Designing a nanobody against a Rhodococcus AMIN-like domain

The target is an AMIN-like domain-containing protein from Rhodococcus: MTDIRIGRHEGFDRVVYELGGTGTPGWRVEYVDEAVQDGSGRSIPMSGNGILQVLIDGSAYPFDSGVEGYAGPNPLPGEPGGVVTEVNGALVFEGVTQSFIGVTRPDLPFTVSSLSGPTRVVVDIAR

The starting nanobody, numbered sequentially rather than by an antibody scheme: QVQLQESGGGLVQPGGSLRLSCAASGTIDDNVSLGWYRQAPGKERELVASINGDGIGFYAESVEGRFTISRDNVKNTLYLQMNSLKPEDTAMYYCRDFLWRSWGQGTQVTVSS

Backbone model:
């Protein structure tokens, strides 16, 4: 993973995970009650009233664990007035990248998609 | 939730071959990595091979050149072809879906001298 970005758009906030690896990414995105870090089992404090767990496969070497996939700000703060409060983590555990998106309200609708050139996983959270 | 069932293990002589199968009971996303792990008695479970959504395989150094991982997305089945088997390959073998993080019951491979 080479970059994580948060943008405020008309009607939604967008989180972009830019991947540095090859291959088509797999993902699993779901709301969780607690941001539990893979490997360590530590609970990560998150701002807001909802937590999306984002799991991304296909961007990390499968024999890697405990590796930070992203060298930028952590947590990455959301835009003022948006529904994304922060993005926390990009830790690789057993080849899977784990990240958490804090949101202002529980169960906000979201969609997930991917883009090419470069490969990106995009999470849009409705405002 | 995906449930995984391994099969194809058995007793084989050194230099022999086995083909392991892993059947999934639910839908597996074509883009998700799948893998084979093994655990010998008294040792930690270790990754042996994985295959990504584009069909590219990754192998532990100890098995590279001898093992071949493959997947059939129509049948939701993962395979491990094991050739040139050695006594140190003796272990319980498990398959795994990397995103759902579930384990099967395992299939025993025994390579006896």
């Amino acid at each position: 993973m080479t970059d994580i970005r948060i943008g405020r758009h008309e009607g939604f906030d967008r989180v972009v995970y830019e991947l540095g690896g090859t291959g088509t990414p797999g993902w699993r995105v779901e709301y969780v009650d607690e941001a539990v870090q893979d490997g360590s089992g530590r609970s990560i404090p998150m701002s807001g009233n909802g937590i999306l767990q984002v799991l991304i496969d296909g961007s990390a070497y499968p024999f890697d664990s405990g590796v930070e996939g992203y060298a930028g700000p952590n947590p990455l703060p959301g835009e003022p007035g948006g529904v994304v409060t922060e993005v926390n983590g990009a830790l690789v555990f057993e080849g899977v990248t784990q990240s958490f998106i804090g949101v202002t309200r529980p169960d906000l609708p979201f969609t997930v998609s991917s883009l090419s050139g470069p490969t990106r996983v995009v999470v849009d959270i409705a405002r | 939730q995906v449930q995984l069932q391994e099969s194809g293990g058995g007793l084989v002589q050194p230099g022999g071959s086995l083909r392991l199968s892993c059947a999934a009971s639910g839908t597996i996303d074509d883009n998700v990595s799948l893998g084979w792990y093994r655990q010998a008695p008294g040792k930690e479970r270790e990754l042996v091979a994985s295959i990504n959504g584009d069909g590219i395989g990754f192998y532990a150094e100890s098995v590279e050149g001898r093992f071949t991982i493959s997947r059939d997305n129509v049948k939701n089945t993962l395979y491990l072809q094991m050739n040139s088997l050695k006594p140190e390959d003796t272990a319980m073998y498990y398959c795994r879906d990397f995103l759902w993080r579930s384990w099967g019951q395992g299939t025993q491979v025994t390579v006896s001298s």

All structures and all effects of substitutions described here are computed predictions, not measurements.

What does p.Phe98Val/p.Trp100Asp do in the binder's CDR3, where Phe98 rests against target Val96 and Trp100 against target Arg28? The design ranks far better and becomes the parent sequence. Val98 meets target Asp57 and Val96, while Asp100 only grazes Arg28. Elsewhere in the binder, Asp97 gains a salt bridge to target Arg28, Leu99 reaches target Val96, and Leu47 makes a backbone hydrogen bond to target Glu94. Smaller side chains may let the loop settle closer, though neither substitution can be credited alone.

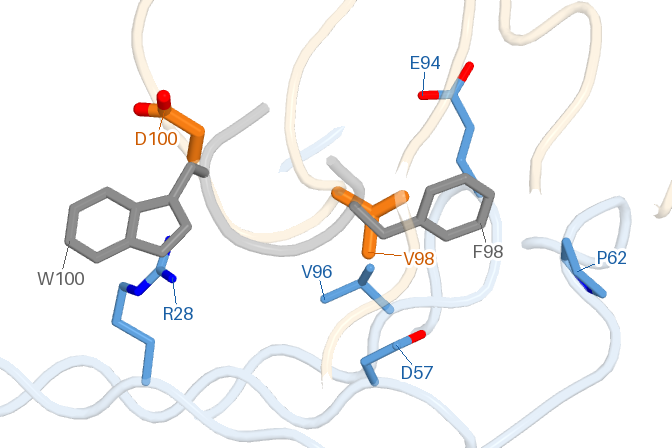
The substitutions p.Phe98Val/p.Trp100Asp, with old side chains gray, new ones orange, and target Arg28, Asp57, Glu94 and Val96 blue. Throughout, dashed lines are the polar contacts of just the one model drawn; a bond that most other predictions lack is treated as absent in the text.

How does p.Phe58Glu/p.Val98Leu/p.Arg101Lys fare? Besides enlarging Val98, it replaces CDR2's Phe58, which lies on target Tyr61 and Pro62, and Arg101, which pairs with target Asp38 and leans on Leu55. It comes out far behind, with no reliable placement on the target, so contacts cannot identify the cause.

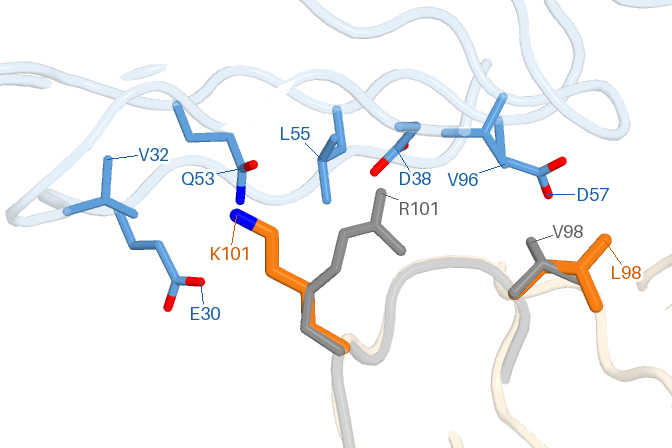
Binder p.Arg101Lys/p.Val98Leu, overlaid on the parent pose near target Asp38, Leu55, Asp57 and Val96.

What about p.Ser50Gly/p.Phe58Tyr/p.Tyr59Phe, all in CDR2? Alongside the Phe58 contact, binder Ser50 brushes target Pro62, and binder Tyr59 brushes target Tyr61 and Phe63. The calculation strongly disfavors this design and leaves its pose uncertain. Even chemically modest substitutions can be costly in combination.

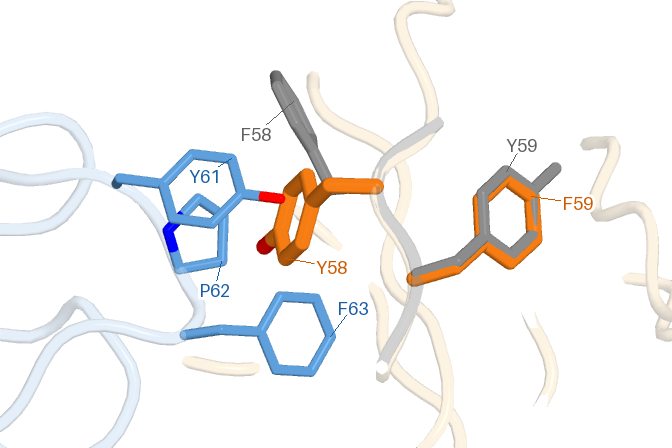
Binder p.Phe58Tyr/p.Tyr59Phe, overlaid on the parent pose beside target Tyr61, Pro62 and Phe63.

Binder Val32, in CDR1, lightly touches target Gly26, Trp27 and Asp57. What happens when p.Val32Thr/p.Phe58Glu makes it polar and puts an acid in place of the ring against target Pro62? The design ranks far worse and has no dependable pose. Losing hydrophobic surface at both sites may contribute, but the effects cannot be separated.

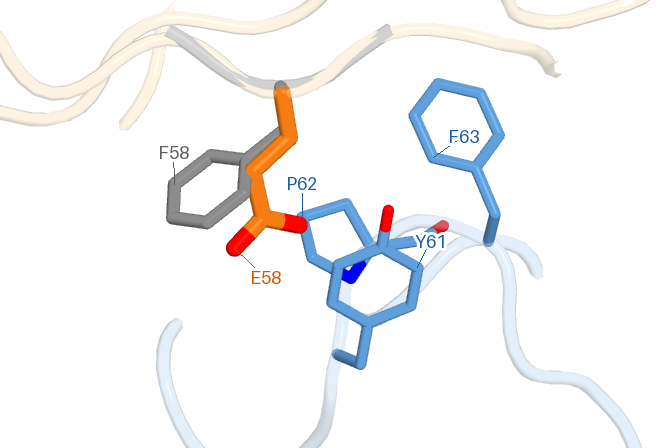
Target Tyr61, Pro62 and Phe63 with p.Phe58Glu, superimposed on the parent pose.

Does p.Asn31Tyr/p.Phe58Asn help or hurt, adding a ring where binder Asn31 meets target Thr24 and removing the one against target Tyr61 and Pro62? It is predicted to diminish binding greatly. The nanobody's position is too uncertain to show whether the added bulk or the lost packing matters more.

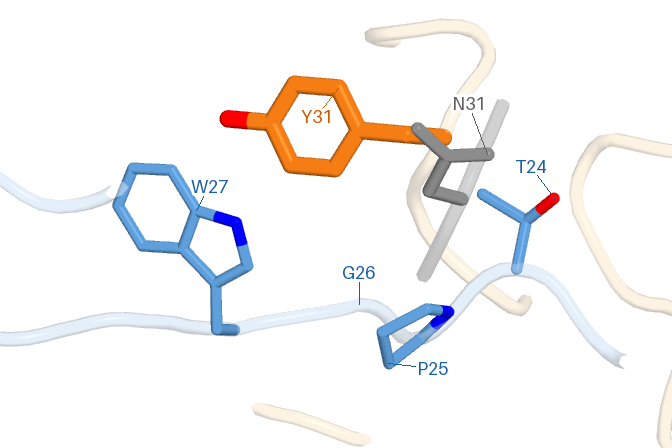
Binder p.Asn31Tyr beside target Thr24, Pro25, Gly26 and Trp27.

What if p.Phe58Lys/p.Val98Phe/p.Asp100Trp restores the original CDR3 rings by target Val96 and Arg28, while lysine replaces the ring on target Tyr61 and Pro62? This falls far behind the parent sequence. Lys58 keeps those neighbors, Trp100 packs and hydrogen-bonds with target Arg28, and binder Tyr37 and Arg96 engage target Glu94. However, the contacts that binder Leu47, Asp97 and Leu99 gained in the first design disappear. That suggests the smaller CDR3 residues fit better, although the lysine may also carry a cost.

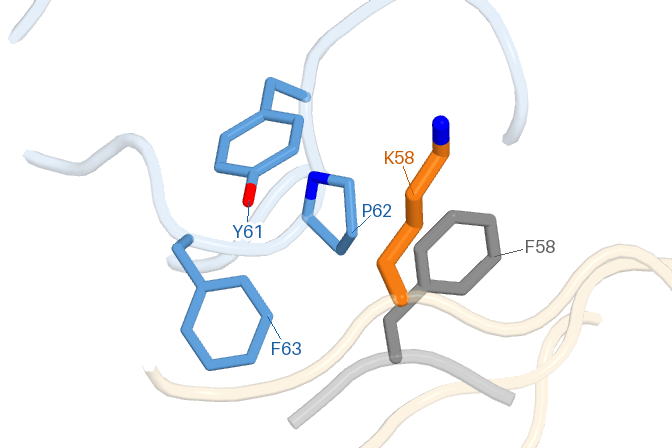
Binder p.Phe58Lys against target Tyr61, Pro62 and Phe63.

Binder Leu99 nestles among target Trp27, Arg28, Leu55, Asp57 and Val96, with a backbone hydrogen bond to Arg28. How does p.Asn31Tyr/p.Leu99Ile/p.Asp100Leu do, reshaping it while also changing the residues by target Thr24 and Arg28? It ranks far worse, without a trustworthy pose. Isoleucine branches nearer the backbone and may fit these strands poorly, but either accompanying substitution could be responsible.

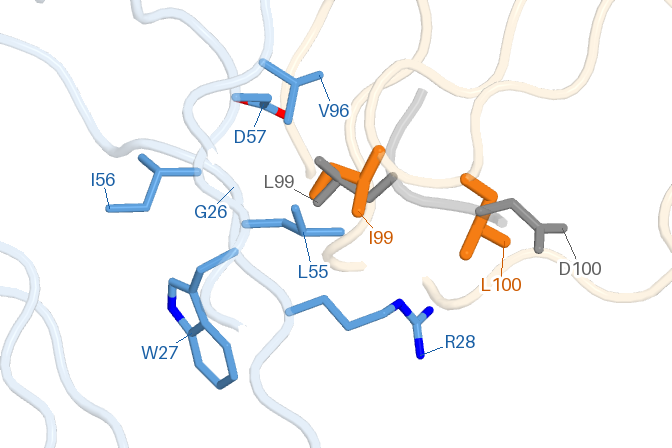
Binder p.Leu99Ile/p.Asp100Leu among target Trp27, Arg28, Leu55, Asp57 and Val96.

And p.Tyr59Arg/p.Leu99Met, which gives that same leucine site a flexible hydrophobic chain and puts a charge where Tyr59 skims target Tyr61 and Phe63? The calculation heavily disfavors it and settles on no clear arrangement. Leucine's shape may matter beyond its hydrophobicity, though the new arginine clouds that inference.

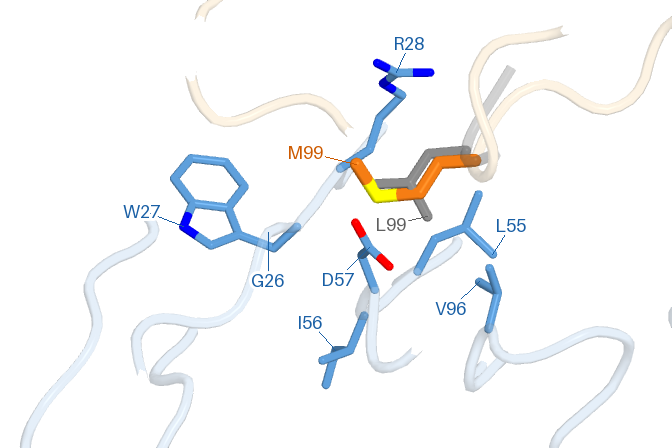
Binder p.Leu99Met with target Trp27, Arg28, Leu55 and Val96.

At the same two binder positions, what follows from p.Tyr59Ser/p.Leu99Lys, which trims the lightly touching ring and charges the well-packed leucine site? The design ranks worse. The nanobody adopts a different pose, with Ser59 bonded backbone to backbone with target Gly81 and Lys99 against target Pro45. A charged side chain plausibly suits the original site around target Leu55 and Arg28 poorly.

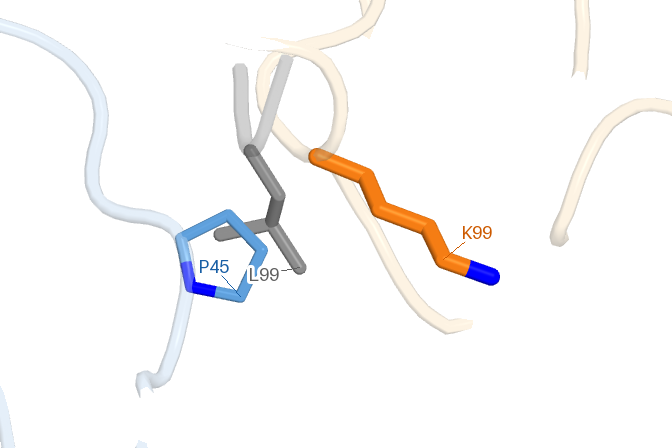
Binder p.Leu99Lys near target Pro45, with the parent binder overlaid on the new pose.

Binder Ser33 hydrogen-bonds to target Asp57 through both backbone and side chain. Where does p.Ser33Leu/p.Phe58Leu/p.Arg101Pro land, changing it along with the partners of target Pro62 and Asp38? It lands far behind in the prediction, and its placement is unresolved. Leucine lacks serine's hydroxyl and proline cannot form arginine's salt bridge, so lost polar contacts are a likely cause.

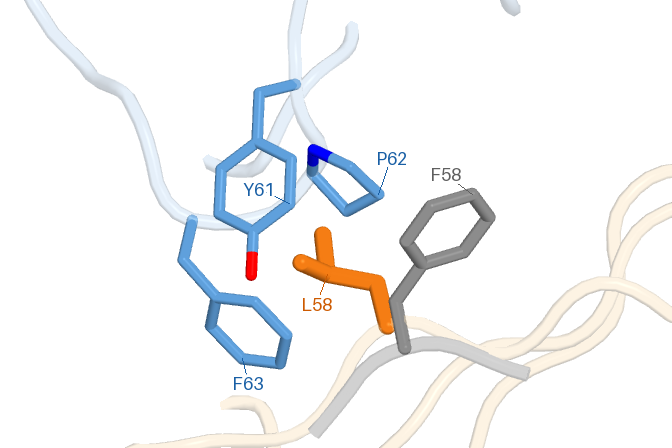
Binder p.Phe58Leu, superimposed on the parent pose by target Tyr61, Pro62 and Phe63.

What about going smaller with p.Ser33Gly/p.Tyr59Asn, at the serine bonded to target Asp57 and the tyrosine near target Tyr61 and Phe63? Predicted binding diminishes sharply, and no convincing complex emerges. Glycine cannot crowd anything, so the missing hydroxyl or added flexibility may be at fault, as may Asn59.

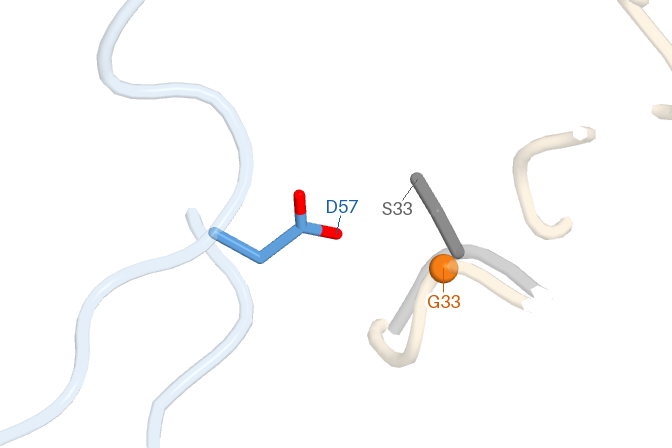
Binder p.Ser33Gly, overlaid on the parent pose next to target Asp57.

Binder Asp30 has no consistent target contact, Val32 only skims target Gly26, Trp27 and Asp57, and Phe58 lies on target Tyr61 and Pro62. What does p.Asp30Gly/p.Val32Arg/p.Phe58Glu bring? It ranks better and becomes the new parent sequence. Arg32 hydrogen-bonds to the backbone of target Trp27, Glu58 extends its packing to target Phe63, and binder Ser50 settles on target Pro62. Gly30 stays out of steady contact, while binder Asp97 loses its salt bridge, and Leu99 its backbone bond, to target Arg28. Because Glu58 also appears in two designs that rank far worse, the gain may come from the CDR1 substitutions or from the combination.

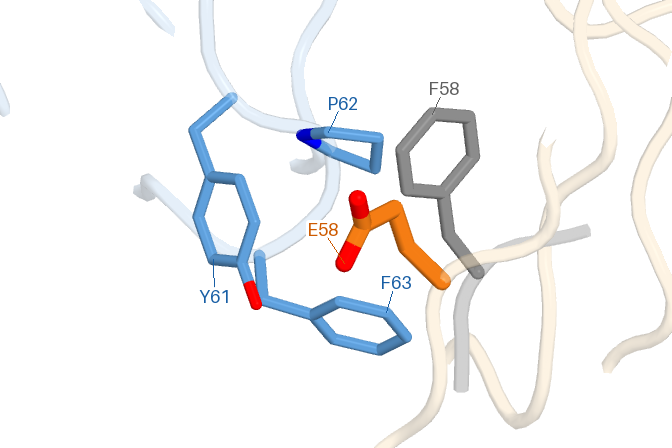
Binder p.Phe58Glu alongside target Tyr61, Pro62 and Phe63.

How does this parent sequence respond to p.Arg32Tyr/p.Ser33Ile, replacing the CDR1 residues that bond to target Trp27 and Asp57? The design is strongly disfavored, with no well-defined pose. Isoleucine's side chain cannot hydrogen-bond, and tyrosine may not reach the target backbone as a flexible arginine does.

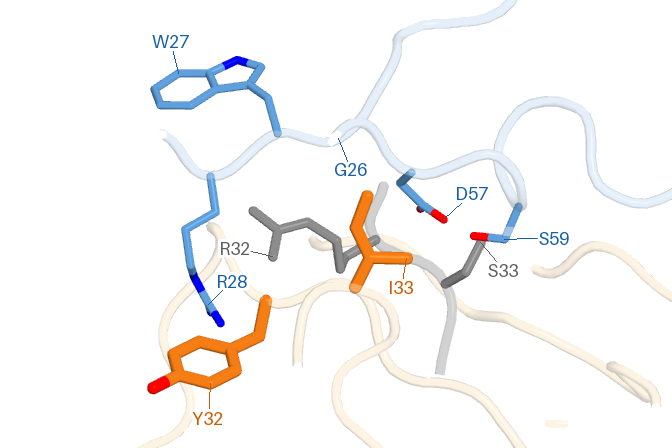
Binder p.Arg32Tyr/p.Ser33Ile near target Gly26, Trp27, Arg28 and Asp57.

What comes of p.Ser50Arg/p.Leu99Tyr/p.Arg101Tyr, which enlarges the serine on target Pro62 and puts rings in place of the leucine on the target's strands and the arginine paired with Asp38? It ranks far worse and cannot be placed with confidence. Crowding and the loss of a charge pair are both plausible reasons.

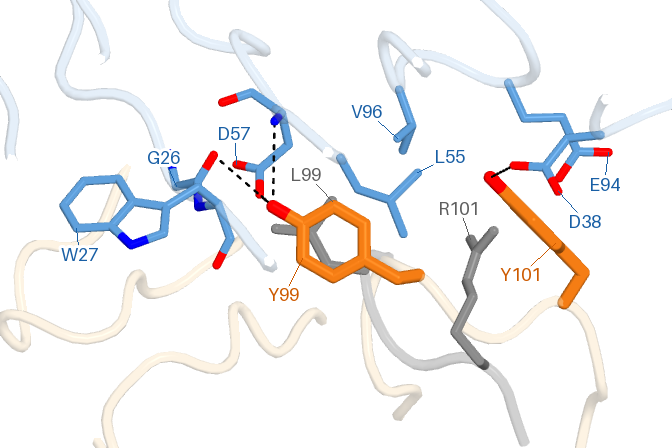
Binder p.Leu99Tyr/p.Arg101Tyr with target Trp27, Asp38, Leu55, Asp57 and Val96.

Binder Asn31 now just grazes target Thr24 and Asp57, Glu58 covers target Tyr61 through Phe63, and Leu99 remains on the strands. Does p.Asn31Met/p.Glu58Tyr/p.Leu99Phe come out ahead or behind? It finishes far behind, its pose in doubt. Phenylalanine may be too broad for the leucine site, but no contacts are available to confirm this.

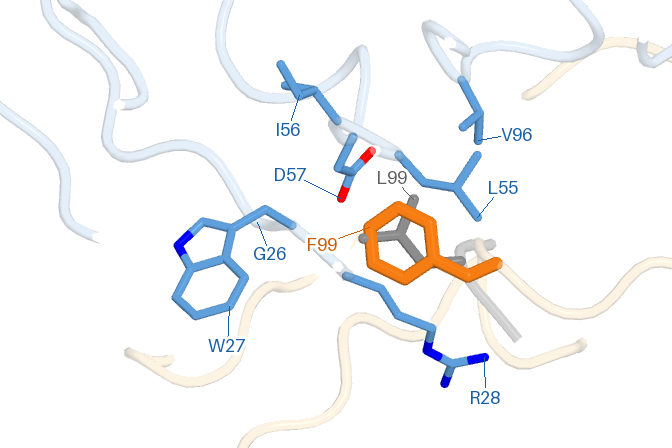
Binder p.Leu99Phe amid target Gly26, Trp27, Arg28, Leu55 and Val96.

What is the effect of p.Ser33Arg/p.Val98Leu, lengthening the serine bonded to target Asp57 and the valine against target Asp57 and Val96? It is predicted to diminish binding substantially. Arg33 merely brushes target Asp57, Gly58 and Pro62, without serine's hydrogen bonds. Leu98 makes only glancing contact with target Glu94 and Val96, and binder Ser50 loses its packing on Pro62. The longer side chains seem to hold the surfaces apart.

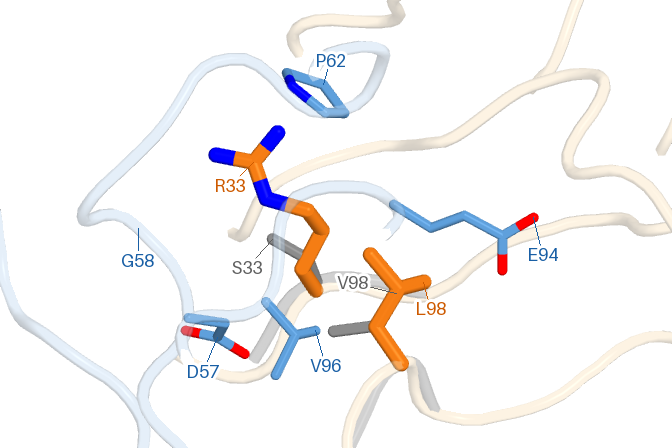
Binder p.Ser33Arg/p.Val98Leu facing target Asp57, Gly58, Pro62, Glu94 and Val96.

How about p.Ser33Tyr/p.Ser50Lys/p.Arg101Lys, at the binder's contacts with target Asp57, Pro62 and Asp38, respectively? This ranks far worse and yields no reliable docking geometry. Lys101 retains a positive charge, so bulk at the two serines is a natural suspect, although the earlier design with Lys101 also falls far behind.

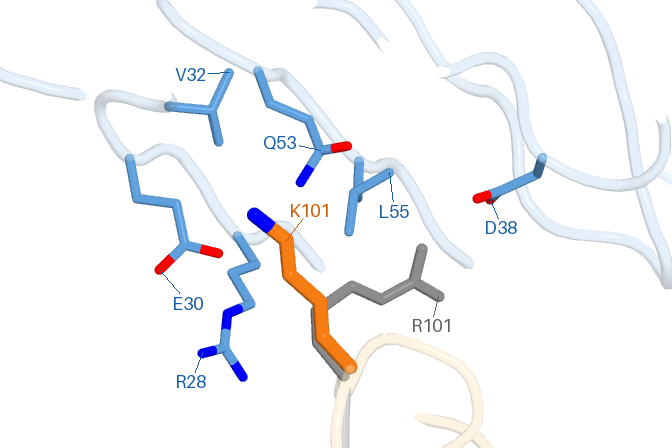
Binder p.Arg101Lys, overlaid on the parent pose near target Glu30, Asp38, Gln53 and Leu55.

What happens with p.Ser33Arg/p.Leu99Tyr/p.Arg101Glu, which enlarges the residues against target Asp57 and Leu55 and reverses the charge facing target Asp38? The calculation disfavors it by a wide margin and leaves the complex ill-defined. Repulsion between Glu101 and target Asp38 could add to a poor fit at the other two sites.

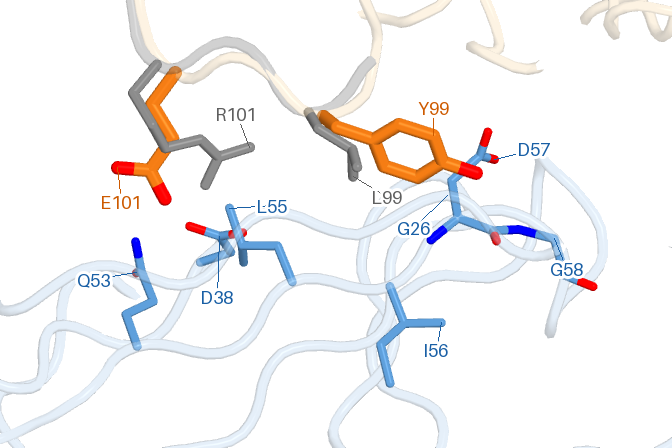
Binder p.Leu99Tyr/p.Arg101Glu, superimposed on the parent pose by target Asp38, Leu55 and Asp57.

The best design overall carries p.Asp30Gly/p.Val32Arg/p.Phe58Glu/p.Phe98Val/p.Trp100Asp, ranks far better than the start and has a confidently predicted interface: QVQLQESGGGLVQPGGSLRLSCAASGTIDGNRSLGWYRQAPGKERELVASINGDGIGEYAESVEGRFTISRDNVKNTLYLQMNSLKPEDTAMYYCRDVLDRSWGQGTQVTVSS

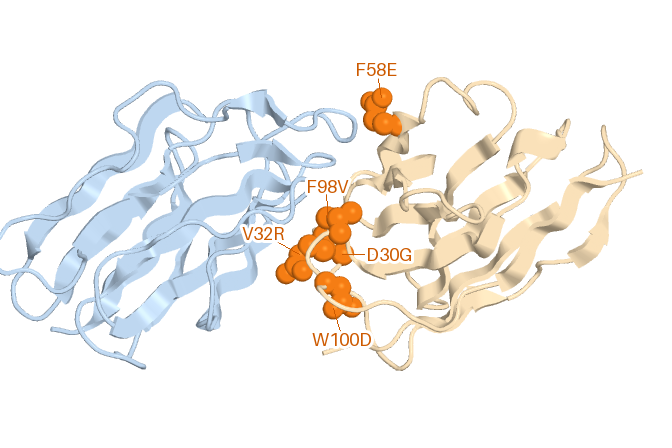
The final complex, with the target pale blue, the binder pale orange and side chains that differ from the start as orange spheres.

Against this target, the predictions favor a CDR3 without bulky rings at positions 98 to 100. Binder Val98 fits against target Asp57 and Val96, and Leu99 spans the strands around target Trp27 and Leu55. Complementary charges sit beside them, with binder Asp100 forming a salt bridge to target Arg28 in the final complex, and Arg101 to target Asp38.

In CDR1, they favor hydrogen-bond donors: a small Ser33 for target Asp57 and a long Arg32 for the backbone of target Trp27. The target's loop from Tyr61 to Phe63 is covered by binder Leu47, Ser50, Glu58 and Ala60, and position 58 need not be aromatic.

Every design that replaces binder Ser33, Leu99 or Arg101 is disfavored, as is each that alters Asn31, Ser50 or Tyr59, though always alongside other substitutions. The predictions therefore argue for keeping the serine's hydrogen bonds, the leucine's shape and the charge pairs, and against adding bulk where small side chains already fit.